Student: The target is a YlxR domain-containing protein from Bacilli: MKPRKIPMRKDIVTGEMVPKKELVRIVRTPEGNVILDPSNRANGRGAYISLSVDVAETAKKKRIFDKVFETKLEEQFYDELIAYVDHQAARKELFGDAK

The starting antibody Fv is: VH: QVQLQQSDAELVKPGASVKISCKASGYTSNQLIMHWAKQKPEQGLEWIGYINLRSGSSKYNEKFKGKATLTADKSSSTAYMQLNSLTSEDSAVYFCKRSYFGHWGQGTTLTVSS VL: DIQMTQSPASLSVSVGETVTITCRASENIYGQLAWYQQKQGKSPQLLVYAASRLKDGVPSRFSGSGSGTQYSLKINSLQSEDFGSYYCQHDYGTPLTFGGGTRLEIK

Backbone model:
């Protein structure tokens, strides 16, 4: 039997399976709101992307969360997502060997 | 390593405009967001807004809408902040800052003298 | 917008004392809080990130703690070089907001 692997989720932009802790969760809550979920605990249907500014920018260009959550999102949502991902990527560099 | 070099101190008259620059060096390609903050003498820091250096997309603190305009030159990794309709309340040190790295520019002192 | 309430606004203390500076966020910031030290005439310098992680090179007498809406910076056994101003900042989202600052002076 294979041992249980690290929890993996699909990056909905790239299609690649990525460890969940390396992803950003976006959730559509039962109330219908689409929000960032830093806790990974918000109720609702989740979708994930990598901690990559390029991936977040592609998500905006393609409006992938509008399609996934079947709702129209304001451009501000995507701009804030990009800023959040840039910030989280910088946190990761601070913890790691980078700079 | 990342360095942020800001333009020199400015002394200007009320009603004028000023443009402060912040040039990043040692920047990694996936660091796109530049933040700006204001600090008046012996007071706290206020976040002004950010600009995405790649797309030019920006967001402002409501307090600074109409006062500040953020622009960027992607090819030189330089962010700019223009402050309009200057008054003595705009006299402060202005900082640029990368996201979470803790890298701050050295600050640009703006003095608006009557 | 997330408001940061920092206290105290100032302290006058002696070398060797222990101090605690607190920040309260108006809503959960999930540990995404930084502490900065600023010497007069200088740029702020990062001390603590992610609420409790010391930046490399920061003396171990500094420590950060907290979660949710309540956060603290503790400085054990103050040294003369620790006097200056201290600010918290949440980095959970925009607008980024700062605490009002704490001026730490020698008594």
């Amino acid at each position: 039997m294979k041992p249980r692997k690290i929890p993996m989720r699909k990056d909905i932009v790239t299609g690649e399976m990525v460890p969940k802790k390396e992803l950003v969760r976006i959730v559509r809550t039962p109330e219908g709101n689409v929000i960032l979920d830093p806790s990974n605990r918000a109720n609702g249907r989740g979708a994930y992307i990598s901690l990559s500014v390029d991936v977040a920018e592609t998500a905006k260009k393609k409006r992938i969360f509008d399609k996934v959550f079947e709702t129209k999102l304001e451009e501000q949502f995507y701009d804030e997502l990009i800023a959040y991902v840039d910030h989280q990527a910088a946190r990761k560099e601070l913890f790691g060997d980078a700079k | 390593q990342v360095q942020l070099q800001q333009s020199d101190a400015e002394l200007v008259k009320p009603g004028a405009s000023v443009k402060i620059s912040c040039k990043a060096s040692g920047y990694t390609s996936n660091q796109l967001i530049m933040h700006w903050a204001k600090q008046k003498p012996e007071q706290g820091l206020e976040w002004i807004g950010y600009i995405n250096l790649r797309s030019g997309s920006s967001k402002y603190n409501e307090k600074f809408k109409g006062k500040a305009t953020l622009t960027a030159d992607k090819s030189s990794s330089t962010a700019y902040m223009q402050l309009n309709s200057l008054t003595s309340e705009d006299s402060a040190v202005y900082f640029c800052k990368r996201s979470y790295f803790g890298h701050w520019g050295q600050g640009t002192t703006l003095t608006v003298s009557s | 917008d997330i408001q940061m309430t920092q206290s105290p606004a100032s302290l006058s203390v002696s070398v060797g004392e222990t101090v605690t500076i607190t920040c309260r966020a108006s809503e959960n910031i999930y540990g995404q809080l930084a502490w900065y030290q600023q010497k007069q005439g200088k740029s702020p310098q990062l001390l603590v990130y992610a609420a409790s992680r010391l930046k490399d090179g920061v003396p171990s007498r500094f420590s950060g703690s907290g979660s949710g809406t309540q956060y603290s910076l503790k400085i054990n056994s103050l040294q003369s070089e620790d006097f200056g101003s201290y600010y918290c900042q949440h980095d959970y989202g925009t607008p980024l907001t700062f605490g009002g600052g704490t001026r730490l002076e020698i008594k």

How does it sit?

Tutor: Every structure and binding effect here is a computational prediction rather than a measurement. Numbering is sequential along each chain. Binder residues are marked heavy or light, and all others are the target's.

The Fv lies along the helix running from D79 to F95. Heavy I33 and heavy Y50 cover A83, heavy L32 touches V53, and heavy R54 and heavy K59 form salt bridges with the acidic D54, E57 and E80. Heavy Y100 and light D91 meet at H87, while light Y49 rests against L94 and F95.

Student: In the first trial, is heavy I33L with light Y49L predicted to be good or bad for binding?

Tutor: Neither, so the starting design stays. Heavy L33 keeps the contacts with A83 and D86, as a similar hydrophobic side chain might. Light L49 still touches F95 and trades L94 for R91.

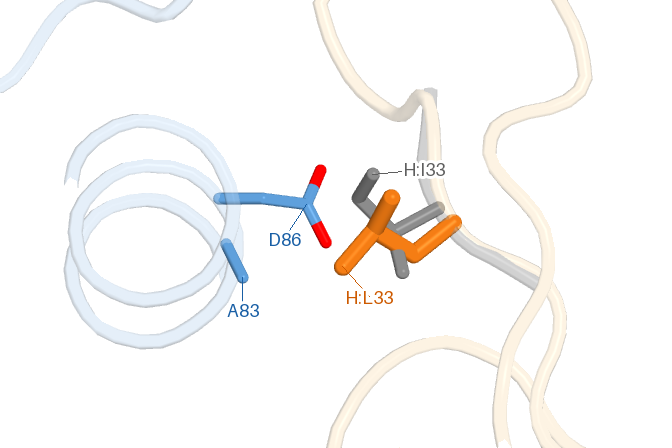
Heavy I33L beside target A83 and D86, with the old side chain gray, the new one orange and target residues blue. Dashes in these pictures mark polar contacts in a single prediction; the text follows the consensus of the predictions, so the two can differ.

Student: Does the variant with heavy Y100P and light Y49F hold on more tightly?

Tutor: The prediction is yes, and it becomes the best design so far. Heavy P100 keeps H87 and trades R91 and L94 for A90, while light F49 still meets L94 and F95. Light D91 gains a salt bridge with R91. Proline may stiffen the loop in a useful shape, but the two mutations can't be judged separately.

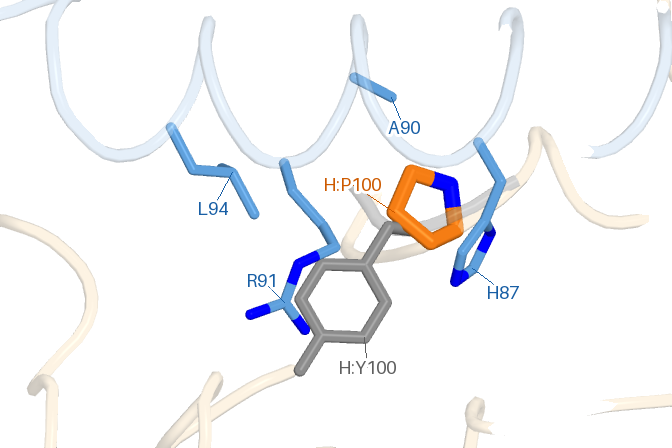
Heavy Y100P with target H87, A90, R91 and L94.

Student: Building on that, does heavy R54P/F101I help or hurt?

Tutor: It hurts predicted binding greatly. Heavy P54 loses the arginine's salt bridges with D54 and E57, and heavy L32 loses its backbone hydrogen bond to D86. Heavy I101 keeps L94 and swaps R91 for H87. Removing a positive charge from an acidic patch is the likelier cause.

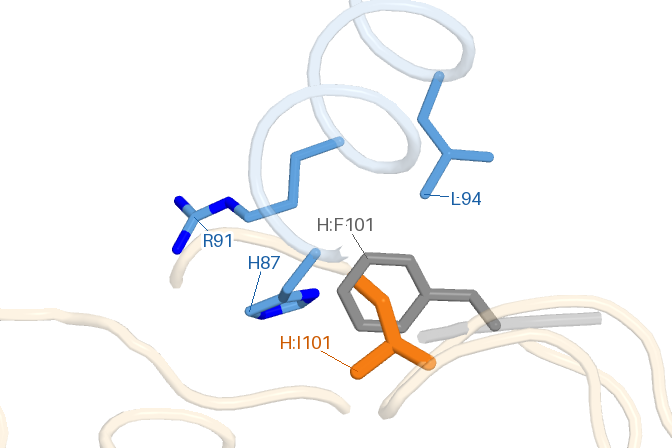
Heavy F101I with target H87, R91 and L94.

Student: Should heavy K59I with light F49T bind worse than the best design so far?

Tutor: No, it is predicted to bind about the same, and isn't kept. Heavy I59 gives up the E80 salt bridge and touches D79, while light T49 trades L94 for R91. New light-chain contacts around P38 may compensate.

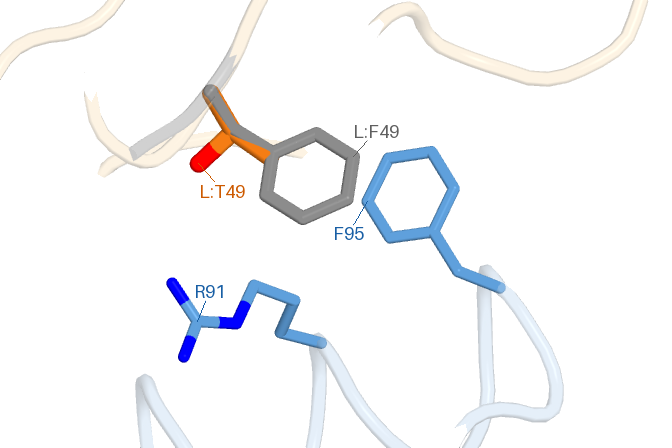
Light F49T near target R91 and F95, with the old binder laid onto the new pose.

Student: Is heavy L32Y/S57H good or bad?

Tutor: Bad for predicted binding. Heavy Y32 keeps the V53 contact and the backbone bond to D86, and heavy H57 adds a hydrogen bond to D79. The contacts don't explain the decline.

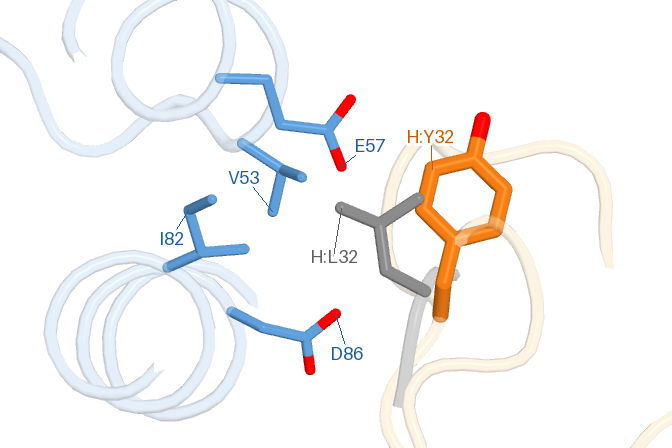
Heavy L32Y with target V53, E57, I82 and D86.

Student: Does heavy L32K/I33N tighten the grip?

Tutor: No, the predicted grip is far looser, and the model can't place the binder reliably. The old side chains lay against V53, A83 and D86. Charged and polar replacements probably suit the nonpolar part of that patch poorly.

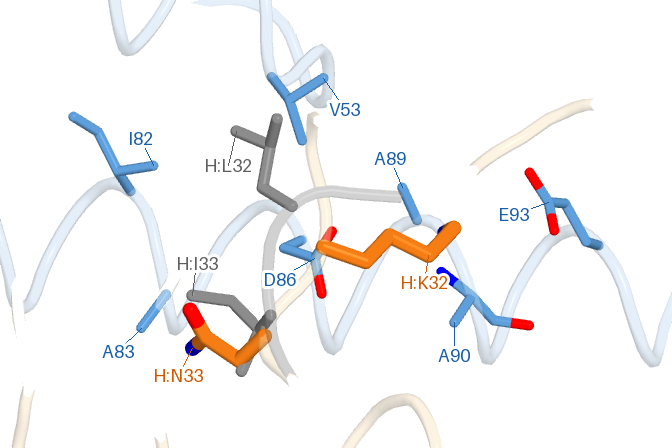
Heavy L32K/I33N laid onto the earlier design's pose, near target V53, A83 and D86.

Student: Does heavy R54P/S99L help or hurt?

Tutor: It is predicted to hurt badly, leaving no dependable pose. Proline can't make heavy R54's salt bridges, and leucine lacks the hydroxyl that heavy S99 could offer H87. Both variants with heavy R54P fare badly, which points to the arginine without isolating it.

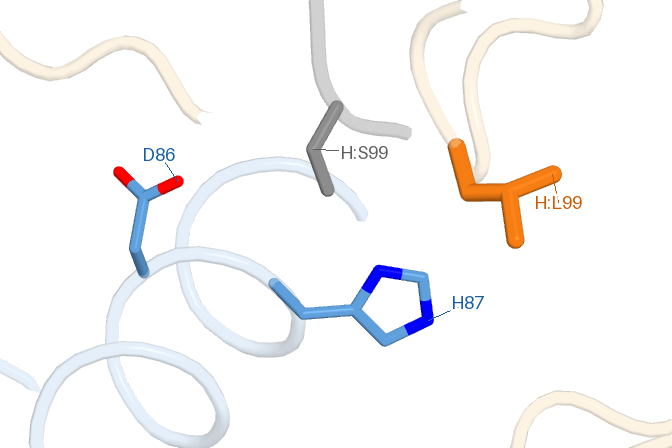
Heavy S99L with target D86 and H87.

Student: Should we expect heavy N30T/Q31R/S99D to bind worse?

Tutor: No, it is predicted to bind better, and becomes the best design so far. Heavy Q31 only grazed D86, whereas heavy R31 forms a salt bridge with it, hydrogen-bonds to its backbone and lies against A90. Heavy T30 makes no lasting contact, and heavy D99 loses serine's hydrogen bond to H87. The new charge pair is a plausible source of the gain, though all three mutations arrive together.

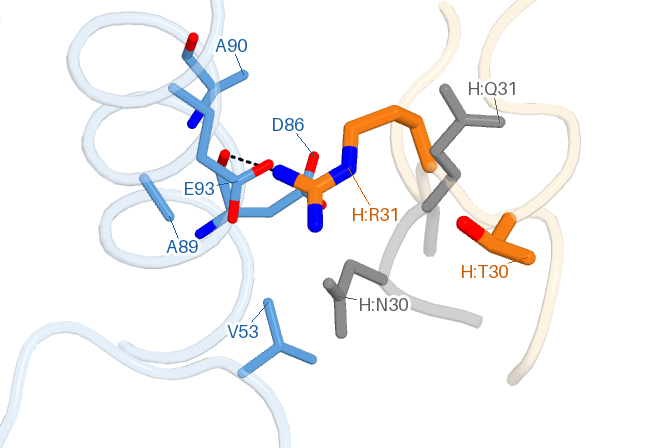
Heavy N30T/Q31R near target V53, D86, A90 and E93.

Student: Good or bad: heavy L32T/I33V with light D91T?

Tutor: Very bad in the prediction, with no settled pose. Both heavy side chains shrink, so they may cover V53, A83 and D86 less well. Light D91 had hydrogen bonds to H87 and a salt bridge with R91, and threonine lacks its charge.

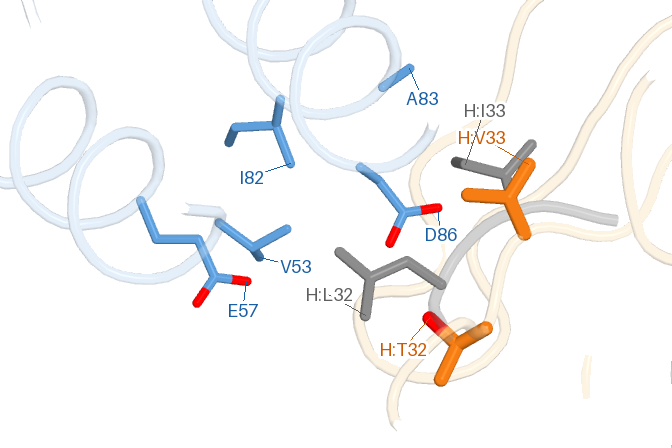
Heavy L32T/I33V laid onto the earlier design's pose, near target V53, A83 and D86.

Student: Does heavy L32K with light D91S hold on more tightly?

Tutor: No, the modelled hold is far weaker, and the placement is uncertain. Lysine brings a charge to where leucine met V53, and serine removes the acid beside H87 and R91. Either could be responsible.

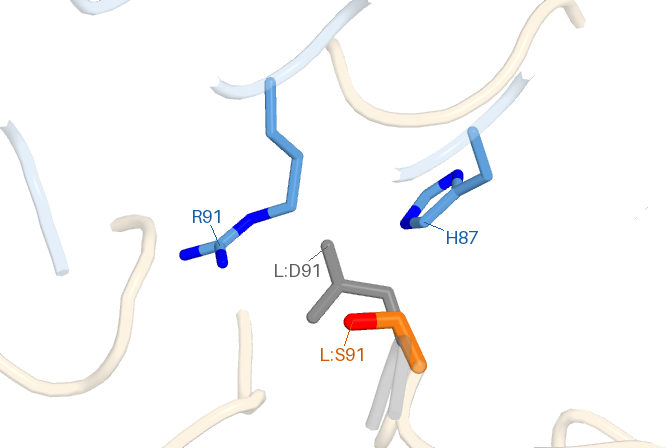
Light D91S laid onto the earlier design's pose, with target H87 and R91.

Student: Does heavy Y50K/D99N help or hurt?

Tutor: It hurts heavily, by the prediction. Heavy K50 gains a salt bridge with E80 and heavy N99 hydrogen-bonds to D86 and H87, but the tyrosine's contact with A83 goes, as does heavy P100's with H87. The new polar bonds apparently don't make up for the lost packing.

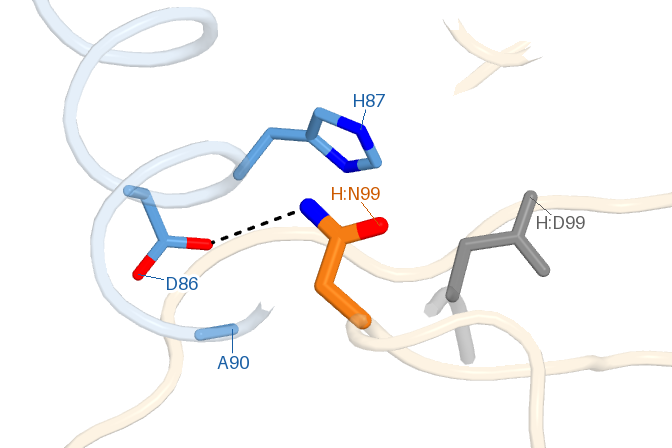
Heavy D99N with target D86, H87 and A90.

Student: Should heavy Y27F with light D91Y bind worse?

Tutor: Yes, far worse in the model, which finds no convincing pose. Heavy Y27 had no regular target contact, so suspicion falls on the bulky, neutral ring replacing light D91 beside H87 and R91.

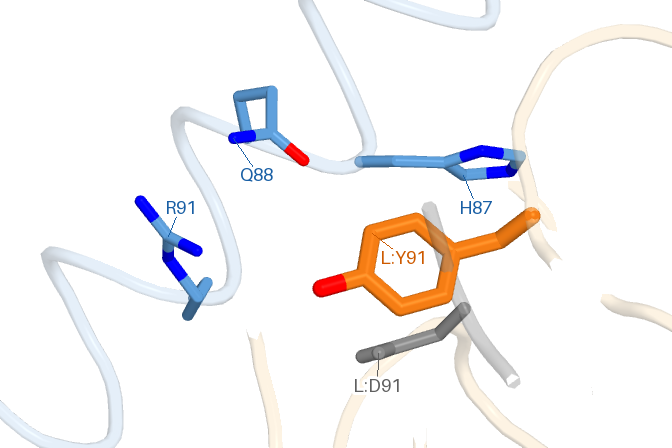
Light D91Y with target H87, Q88 and R91.

Student: Is heavy R31K/I33R good or bad?

Tutor: Predicted binding is far worse, and the pose is unresolved. Heavy K31 keeps the charge that paired with D86, though with fewer hydrogen-bonding options. Heavy R33 puts a long, charged side chain where isoleucine covered little A83, probably the greater disruption.

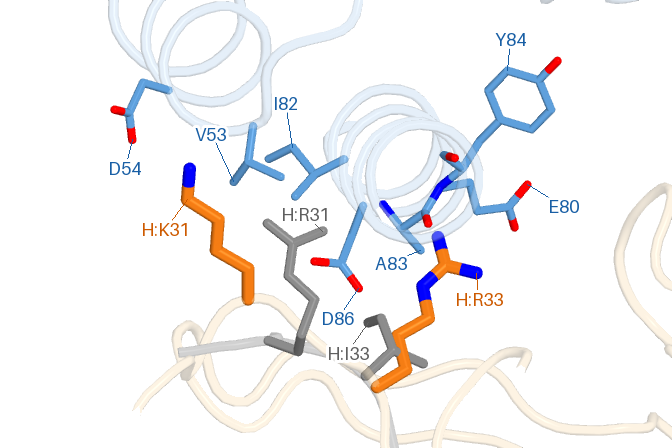
Heavy R31K/I33R laid onto the earlier design's pose, near target A83 and D86.

Student: Does light A50P/Y92Q grip more tightly?

Tutor: No, its predicted grip loosens. Light P50 gains contact with F95, but light Q92 only brushes P38, and light D91 loses its salt bridge with R91. Aromatic rings pack well against proline, so the tyrosine may be missed.

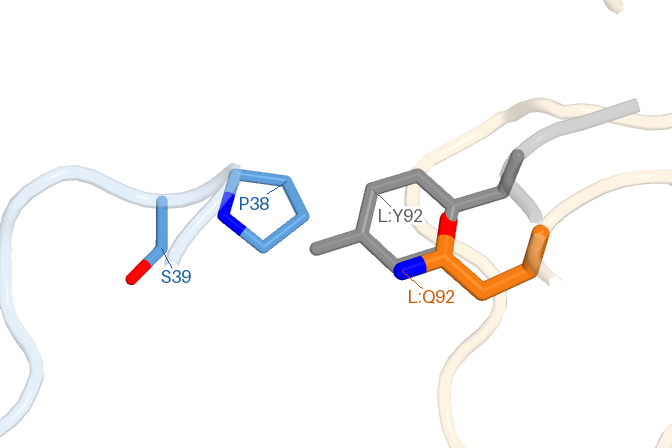
Light Y92Q with target P38 and S39.

Student: Does heavy F101E with light Q32E help or hurt?

Tutor: It helps predicted binding, giving a new best design so far. Light E32 keeps glutamine's hydrogen bond to Q88, adds one to H87, and forms a salt bridge with R91 as light D91 loses its own. Heavy E101 only skims A90 and L94, where phenylalanine sat snugly. An acid well placed beside R91 may explain the gain, but neither mutation appears alone.

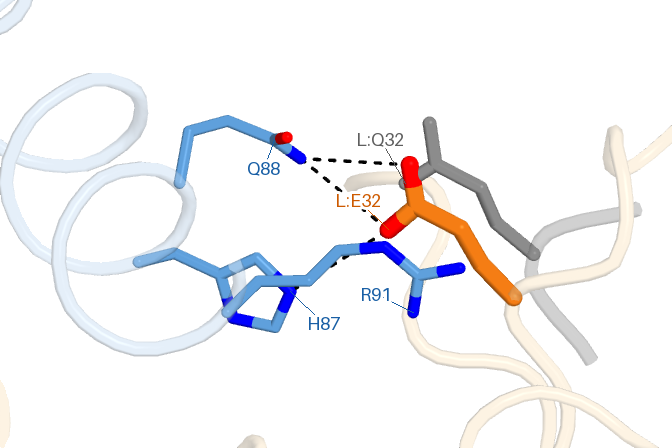
Light Q32E with target H87, Q88 and R91.

Student: Should light F49Y/R53N bind worse than that?

Tutor: No, about the same is expected, so it isn't adopted. Light Y49 gains firmer contact with L94 and F95, while light N53 loses the arginine's packing and hydrogen bond with F95. The effects may cancel.

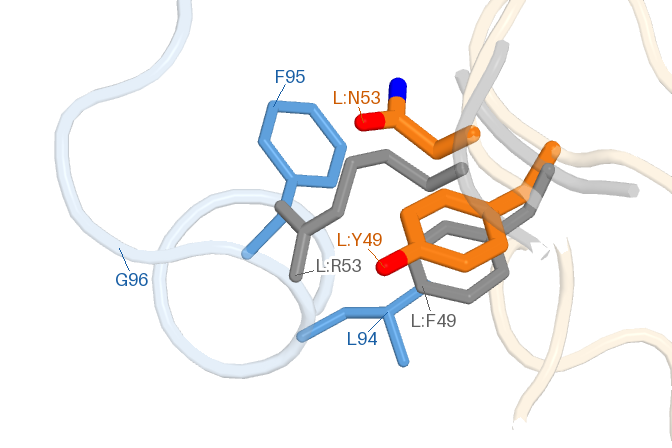
Light F49Y/R53N with target L94, F95 and G96.

Student: Is heavy Y50I/S58L good or bad?

Tutor: Very bad for predicted binding. Heavy I50 scarcely reaches A83, heavy 58 stays out of contact, and heavy K59 no longer lies against E80. As with heavy Y50K, losing the ring over A83 may be the cost.

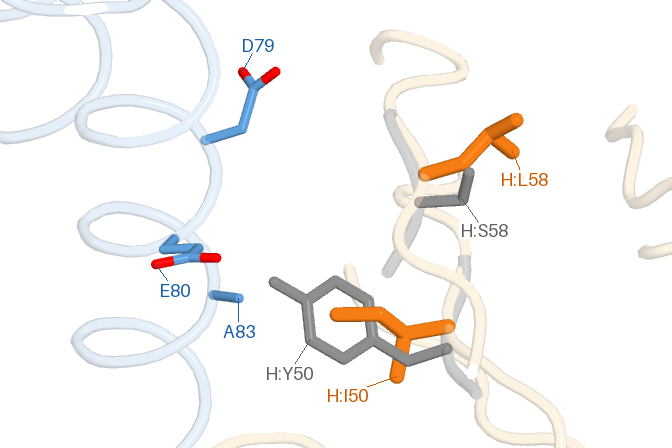
Heavy Y50I/S58L with target D79, E80 and A83.

Student: Which design is best overall?

Tutor: The one carrying heavy N30T/Q31R/S99D/Y100P/F101E and light Q32E/Y49F. It is predicted to bind far better than the start, with a confidently modelled interface: VH: QVQLQQSDAELVKPGASVKISCKASGYTSTRLIMHWAKQKPEQGLEWIGYINLRSGSSKYNEKFKGKATLTADKSSSTAYMQLNSLTSEDSAVYFCKRDPEGHWGQGTTLTVSS VL: DIQMTQSPASLSVSVGETVTITCRASENIYGELAWYQQKQGKSPQLLVFAASRLKDGVPSRFSGSGSGTQYSLKINSLQSEDFGSYYCQHDYGTPLTFGGGTRLEIK

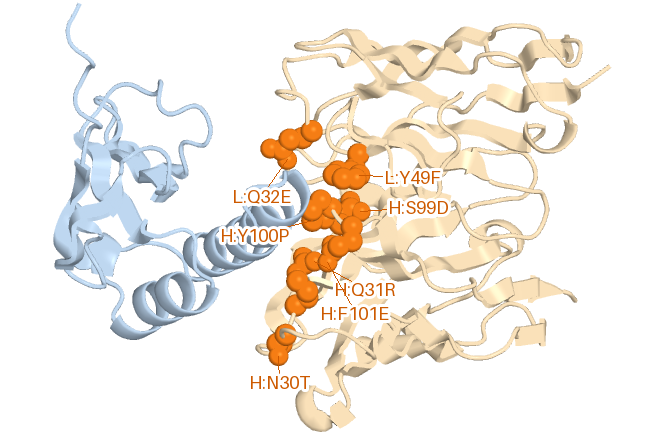
The final complex, with the target pale blue, the binder pale orange and side chains that differ from the start as orange spheres.

Student: What does this target want from a binder?

Tutor: The predictions favor a hydrophobic core with matched charges around it, though each position is judged from combined mutations. The core is leucine at heavy 32, isoleucine or leucine at heavy 33 and tyrosine at heavy 50, covering V53 and A83. Proline at heavy 100 fits against H87 and A90, and tyrosine at light 92 suits P38.

Around these, they favor arginines at heavy 31 and heavy 54, facing D86 and E57, and acids at light 32 and light 91, beside H87 and R91. Light 49 accepts several side chains, and heavy 59 and light 53 seem more forgiving too.

They argue against polar or charged side chains at heavy 32 and heavy 33, proline at heavy 54, and giving up heavy Y50 or light D91, even where a replacement offers a new salt bridge.